Engineer: The target is UPF0237 protein HMPREF1085_01304.

Target sequence: MNKAIITVVGKDRVGIIAGVCTYLAENQINILDITQTIVKGFFNMMMVVDVENITKSFGEVAQELEQVGEEIGVSVKIQREEIFLKMHRI

Starting minibinder: SNNSKDQSVKITLTEVNGIPVLKVKVKTNRPKLFQIIIGALADAVNAGRSVKKMREIVKKYQDFFDEVIENPDMTDEEVLELYEEYMSQ

Co-folded model of the target and the binder:
């Protein structure tokens, strides 16, 4: 399992979930957890995903997700979970 | 039969300071369930400011997912038939 965190933030509109999740399905990215809310008309979603089966580089996935976000009008970012964990002292 | 014994789908709606929060925790290898989870999220989000409607949508989908998970031998065609039955109510 190779976990990454996707963050989706922007003005709420139809098609955000469908656009992001279609990309994930087409690129063999499995969803593990979702937290989603709308605050004062702003869509907020955080996803934990498994990127073990992607066939292109993580950087290409990150760039393509940003492009999906631009087409929809929201910010879509992806970061490897391991980078988050390394920021913690244990 | 089906090797889906470790599958789970849990959708919850909570409120934090009066703001509705949807959470989904999913473990499945069935593409059909992923498609339906995406639809469930879209339906709940599109309920807008109606927390009551969001709660009704979440409950209906959770009951559907619970039935699918409890019947792992169900084919994708049978899952779709069950889905249409739940959503026609």
């Amino acid at each position: 399992m190779n976990k990454a965190i996707i963050t989706v933030v922007g003005k709420d509109r139809v098609g955000i979930i469908a656009g992001v999740c279609t990309y994930l399905a087409e690129n063999q990215i499995n969803i593990l957890d979702i937290t989603q809310t709308i605050v004062k008309g702003f869509f907020n979603m955080m996803m934990v995903v498994d990127v073990e089966n992607i066939t292109k580089s993580f950087g290409e996935v990150a760039q393509e997700l940003e492009q999906v976000g631009e087409e929809i009008g929201v910010s879509v970012k992806i970061q490897r979970e391991e980078i988050f964990l390394k920021m913690h002292r244990i | 039969s089906n090797n889906s014994k470790d599958q789970s789908v849990k959708i919850t709606l909570t409120e934090v300071n009066g703001i509705p929060v949807l959470k989904v925790k999913v473990k499945t290898n069935r593409p059909k369930l992923f498609q339906i989870i995406i639809g469930a999220l879209a339906d709940a989000v599109n309920a807008g400011r109606s927390v009551k409607k969001m709660r009704e949508i979440v409950k209906k989908y959770q009951d559907f997912f619970d039935e699918v998970i409890e019947n792992p031998d169900m084919t994708d065609e049978e899952v779709l038939e069950l889905y249409e039955e739940y959503m026609s109510q």

Analyst: Every structure and binding outcome here is a computed prediction, not a laboratory measurement.

Engineer: In the binder's second strand, Ile19 rests against target Val39 and Lys23 against target Thr35. Asn46, in its first helix, has no consistent partner. True or false: I19V+K23T+N46S would boost affinity.

Analyst: False; predicted affinity goes down, and the model cannot place the variant reliably. Shorter strand side chains may cover less of the target, but the substitutions' effects cannot be separated.

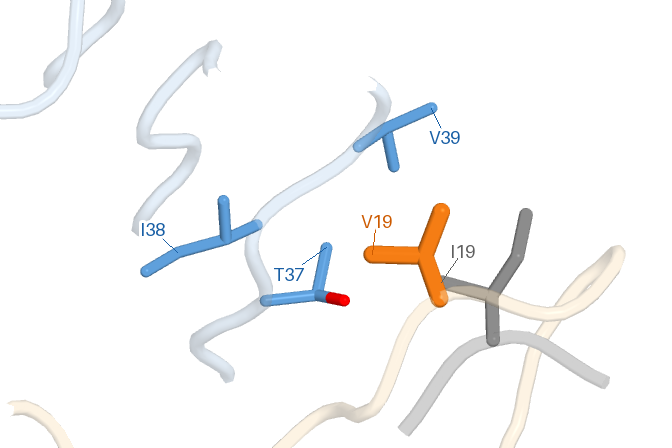
I19V near target Thr37, Ile38 and Val39, overlaid on the parent's pose, with the old side chain gray, the new one orange and target residues blue. In every panel, a dashed line is a polar contact in that particular model; some don't hold up in repeat predictions, and the text doesn't count them.

Engineer: Binder Ala42, in the first helix, grazes target Ile17. Which direction does binding move with A42L?

Analyst: Downward, in the prediction, with no dependable placement. Leucine offers more hydrophobic surface, but this parent apparently cannot use it.

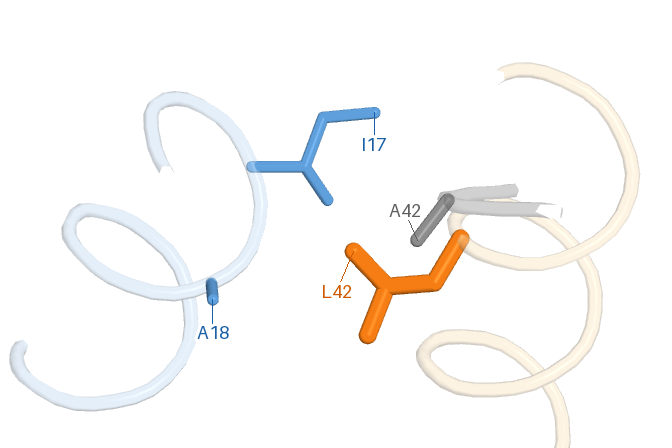
A42L beside target Ile17 and Ala18.

Engineer: Binder Val21 brushes target Thr35, Gln36 and Thr37, Lys25 forms a salt bridge with target Asp33, and helix residue Leu41 meets target Ile17 and Ile34. Is V21L+K25P+L41Q a gain-of-affinity combination?

Analyst: No, it reduces predicted affinity, and the docking is uncertain. Proline lacks lysine's charge and suits strands poorly, while glutamine brings polarity to a greasy patch. Either could contribute.

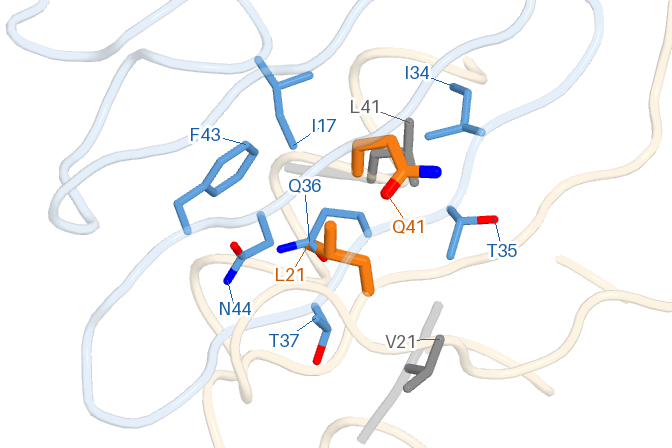
L41Q and V21L overlaid on the parent's pose, near target Ile17 and Ile34 through Thr37.

Engineer: Binder Pro20 has a backbone hydrogen bond to target Thr37. If P20S+K25E+A42G also replaces the Asp33 salt bridge partner and the alanine near target Ile17, is the binder stronger or weaker?

Analyst: Weaker, as modelled, with no clear binding arrangement. Glutamate could repel target Asp33, and glycine could loosen the helix.

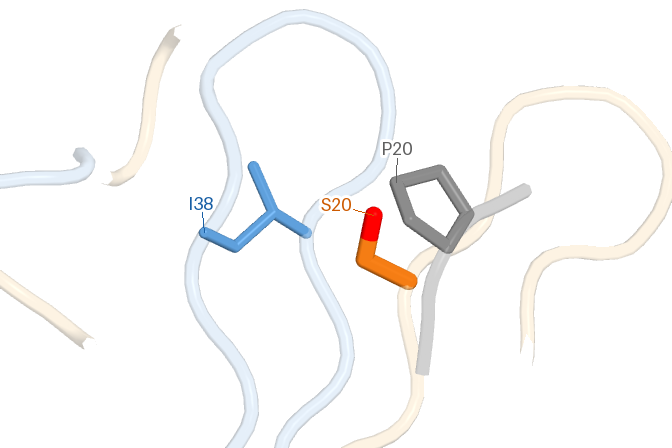
P20S beside target Ile38.

Engineer: Binder Ile36, in the first helix, makes no lasting target contact. How does I36Y change affinity?

Analyst: It probably lowers it, according to the model, which finds no trustworthy pose. The contacts don't explain why.

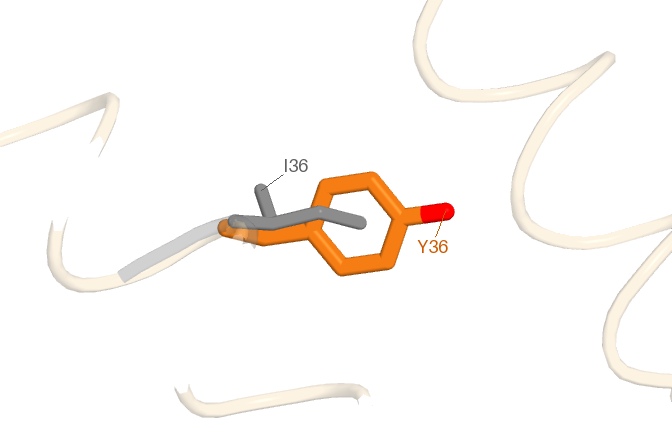
I36Y overlaid on the parent's pose, with no target residue near enough to draw.

Engineer: Binder Val24 shares a backbone hydrogen bond and packing with target Ile34. Binder Val45 touches target Ile17 and Gln36, and Ile19 touches target Val39. True or false: I19T+V24I+V45M would boost affinity.

Analyst: False; computed affinity falls and the placement is unreliable. Both variants that shorten Ile19 fare worse, perhaps through lost packing, though neither isolates it.

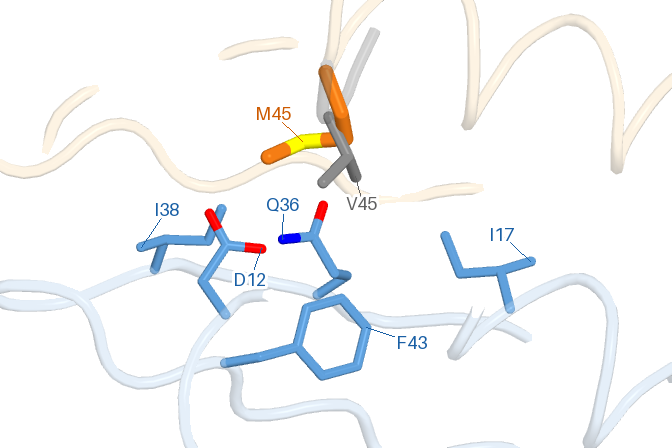
V45M near target Ile17, Gln36, Ile38 and Phe43.

Engineer: Binder Lys23, Val24 and Lys25 face target Thr35, Ile34 and Asp33, respectively. Which way does binding move with K23F+V24F+K25W?

Analyst: Downward, by prediction, without a settled pose. The aromatics may crowd the paired strands, and tryptophan cannot make a salt bridge.

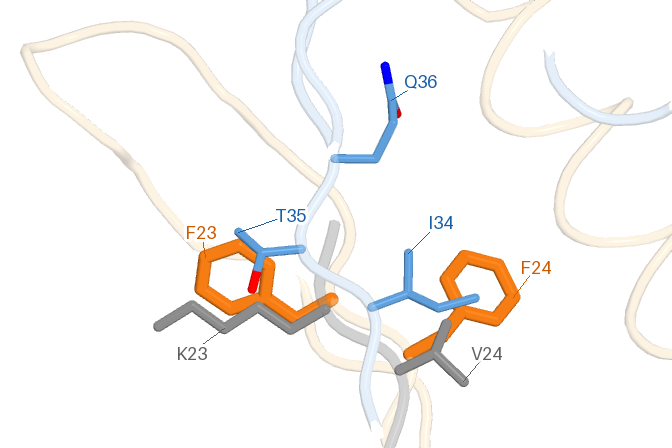
V24F and K23F overlaid on the parent's pose, beside target Ile34, Thr35 and Gln36.

Engineer: Binder helix residues Phe34 and Ile38 lean on target Ile31 and Cys21, and Lys23 on target Thr35. Does K23E+F34V+I38A gain affinity?

Analyst: No, predicted affinity drops, and the complex is poorly defined. Smaller helix side chains may leave gaps, though the charge reversal could also matter.

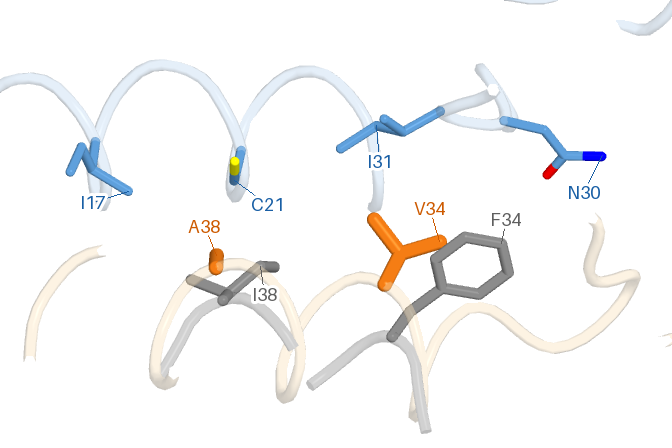
I38A and F34V near target Ile17, Cys21, Asn30 and Ile31.

Engineer: With only K23L, changing the binder residue against target Thr35, would you call the result stronger or weaker?

Analyst: Weaker, the model says, and it finds no convincing placement. Lysine's long, flexible chain and charged tip may suit this spot beside a polar threonine better than leucine does.

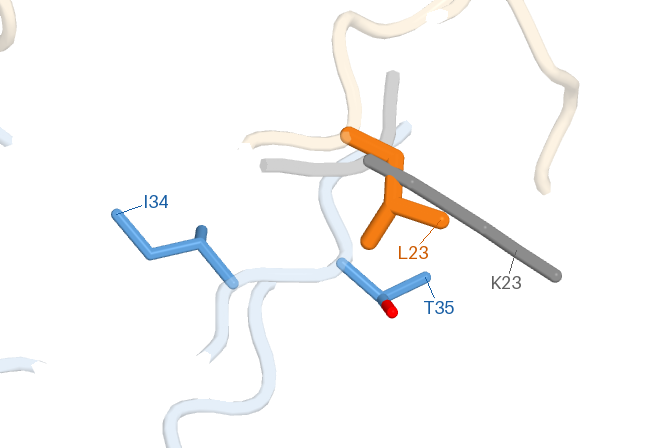
K23L overlaid on the parent's pose, beside target Ile34 and Thr35.

Engineer: How does K25A, at the binder's salt bridge to target Asp33, change affinity?

Analyst: It is predicted to lower it, leaving the pose in doubt. Alanine cannot pair with aspartate, and this lone substitution suggests the charge pair helps anchor the strand.

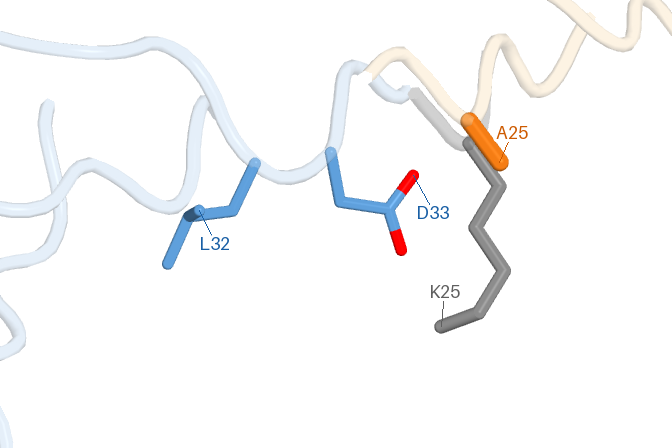
K25A beside target Leu32 and Asp33.

Engineer: Binder Leu22 and Val24 hydrogen-bond through their backbones to target Gln36 and Ile34, while Leu41 covers target Ile17 and Ile34. True or false: L22K+V24S+L41D would boost affinity.

Analyst: False; expected affinity declines, with no reliable docking. Polar and charged replacements plausibly disrupt hydrophobic packing, within the binder as well as against the target.

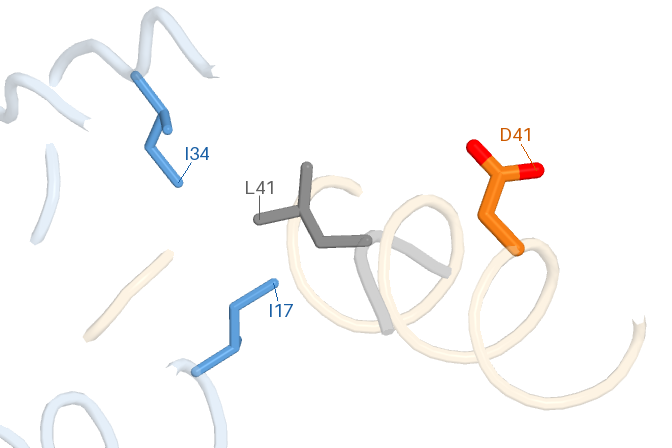
L41D overlaid on the parent's pose, near target Ile17 and Ile34.

Engineer: Binder Val26 nestles against target Ile31 and Leu32 and pairs with the Leu32 backbone. Which direction does V26F move binding?

Analyst: Downward, as computed, and the arrangement is uncertain. A rigid ring may be too bulky here, where a compact valine suits the strand.

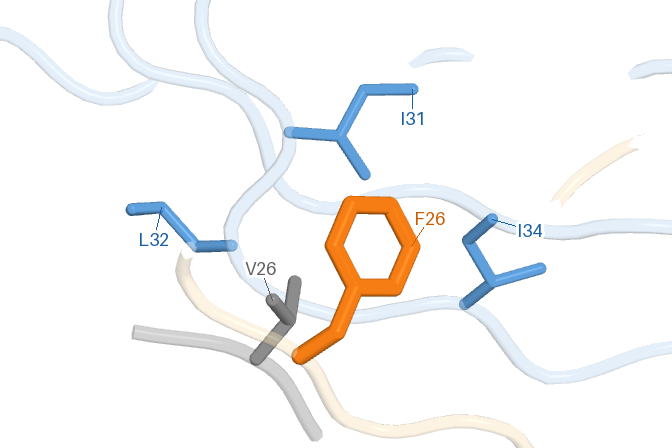
V26F near target Ile31, Leu32 and Ile34.

Engineer: Take the binder strand residues opposite target Gln36, Ile34 and Asp33. Is L22Q+V24D+K25Y a gain-of-affinity combination?

Analyst: No, modelled affinity is reduced, and no pose is credible. Aspartate is a poor strand former and a poor neighbour for target Ile34, and the salt-bridging lysine is gone too, so the cause may be shared.

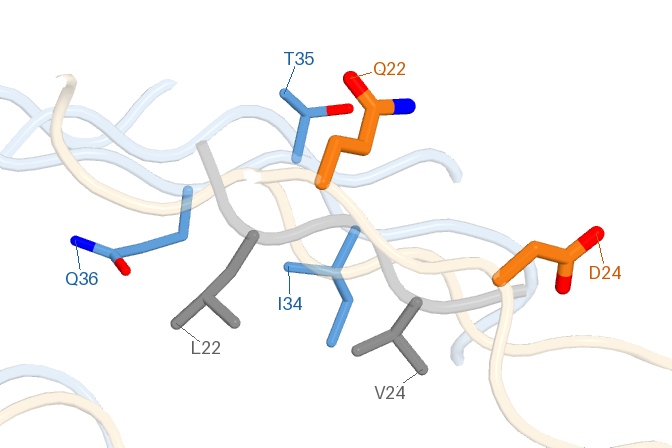
L22Q and V24D overlaid on the parent's pose, beside target Ile34, Thr35 and Gln36.

Engineer: If V24I alone replaces the binder valine that pairs with and presses on target Ile34, is the result stronger or weaker?

Analyst: Much stronger, in the prediction, and this variant becomes the parent. Ile24 keeps both the backbone hydrogen bond and the packing with target Ile34. Isoleucine retains valine's strand-friendly branching and adds a carbon, which probably fills the space better. The earlier I19T+V24I+V45M loss therefore points to one or both accompanying substitutions.

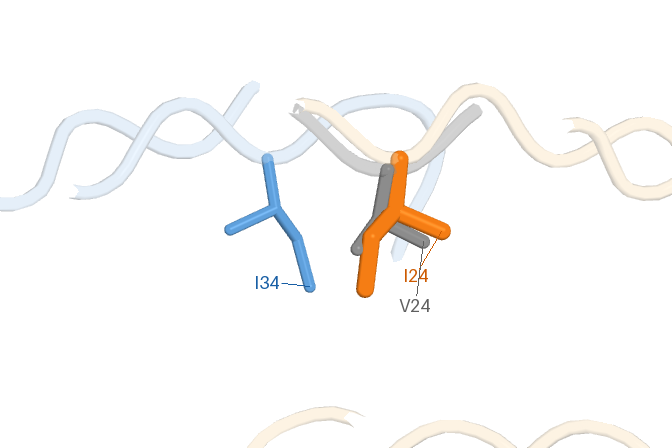
V24I beside target Ile34.

Engineer: In the starting design, binder Ala42 only skims target Ile17, and neither Ile36 nor the loop residue Asp6 has a steady partner. How does D6G+I36Y+A42L change the new parent's affinity?

Analyst: It raises predicted affinity greatly, and all of these substitutions carry forward with V24I. The binder shifts on the target. Its Tyr36 lies against target Thr22, Ala25 and Glu26, hydrogen-bonding to Glu26, and its Leu42 meets target Ile17, Ile34 and Met45. Gly6 still has no regular contact.

Binder Val21, Pro31 and Lys32 gain packing with target Thr37, Asn30 and Ala25, respectively. Binder Pro20 loses its hydrogen bond to target Thr37, Val26 its packing with target Leu32, and Phe34 a contact with target Asn30.

Engineer: Why would I36Y and A42L behave differently here than on their own?

Analyst: Ile24 or the shifted pose may let the larger side chains fit, with leucine filling a hydrophobic patch and tyrosine supplying both a ring and a hydroxyl. They may also need each other, or Gly6. No single substitution can take the credit.

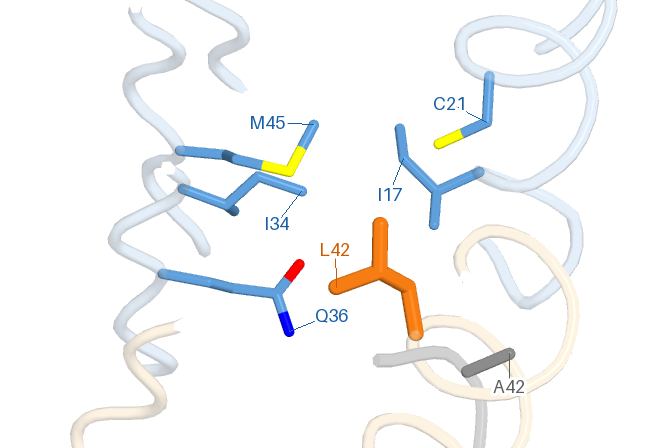
A42L near target Ile17, Cys21, Ile34, Gln36 and Met45.

Engineer: The parent's helix residue Asp43 sits against target Gly15 through Ala18 and hydrogen-bonds to the backbone of Ile17 and Ala18. True or false: D43S would boost affinity.

Analyst: False; predicted affinity goes down, so the parent stays. Ser43 loses those hydrogen bonds and only brushes target Ile17 and Ala18. Binder Pro20 gains backbone pairing with target Ile38, and binder Met54 also reaches it, while Val21 leaves target Thr37. Aspartate probably caps the start of the target helix, where exposed backbone NH groups welcome a negative charge. Serine is shorter and neutral.

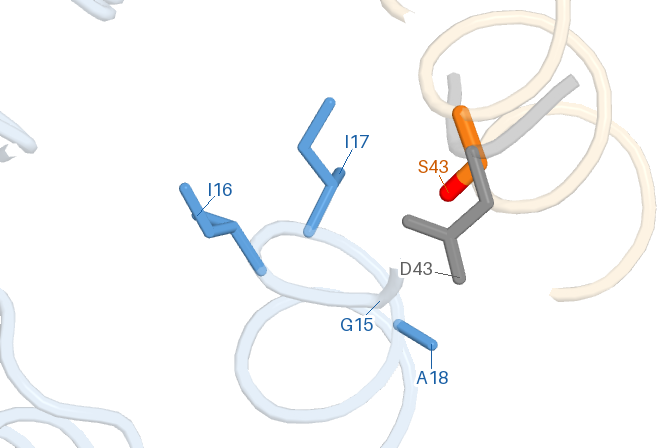
D43S beside target Gly15, Ile16, Ile17 and Ala18.

Engineer: Which design is best overall?

Analyst: The one carrying D6G+V24I+I36Y+A42L. It is predicted to bind far better than the start, with a confidently modelled interface.

Final sequence: SNNSKGQSVKITLTEVNGIPVLKIKVKTNRPKLFQYIIGALLDAVNAGRSVKKMREIVKKYQDFFDEVIENPDMTDEEVLELYEEYMSQ

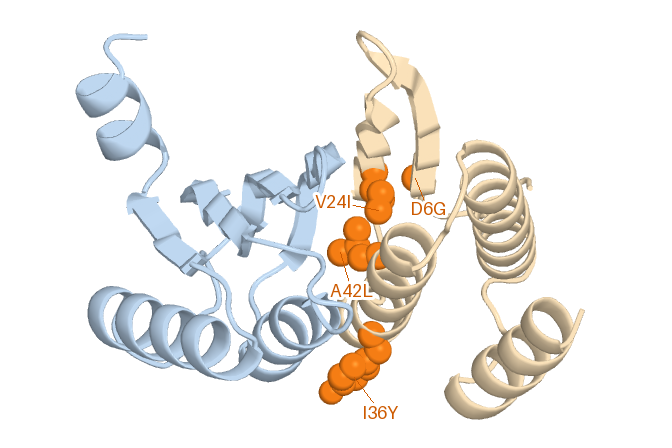
The final complex, with the target pale blue, the binder pale orange and side chains that differ from the start as orange spheres.

Engineer: What does this target want from a binder?

Analyst: The predictions favor a strand and a helix working together. Binder positions 22, 24 and 26 pair with the backbone of target Gln36, Ile34 and Leu32. Isoleucine is preferred at 24 and valine at 26, with lysine at 23 against target Thr35 and at 25 for the salt bridge to target Asp33. Binder Ile19 and Val21 extend the packing to target Val39 and Thr37.

On the helix, they favor aspartate at 43 for the target's exposed backbone. Leucine at 42 covers the target's Ile17, Ile34 and Met45 patch, and tyrosine at 36 reaches target Glu26, though both are favored only together, alongside Ile24 and Gly6. Binder Gln35 hydrogen-bonds to the backbone of target Ile29 and Ile31, and Asn46 to target Gln36, but neither is tested alone.

The predictions argue against replacing either strand lysine, putting a bulky ring at 26 or trimming Asp43. Less certainly, since the evidence comes from combinations, they disfavor polar or aromatic residues at 24 and polar ones at 22 and 41.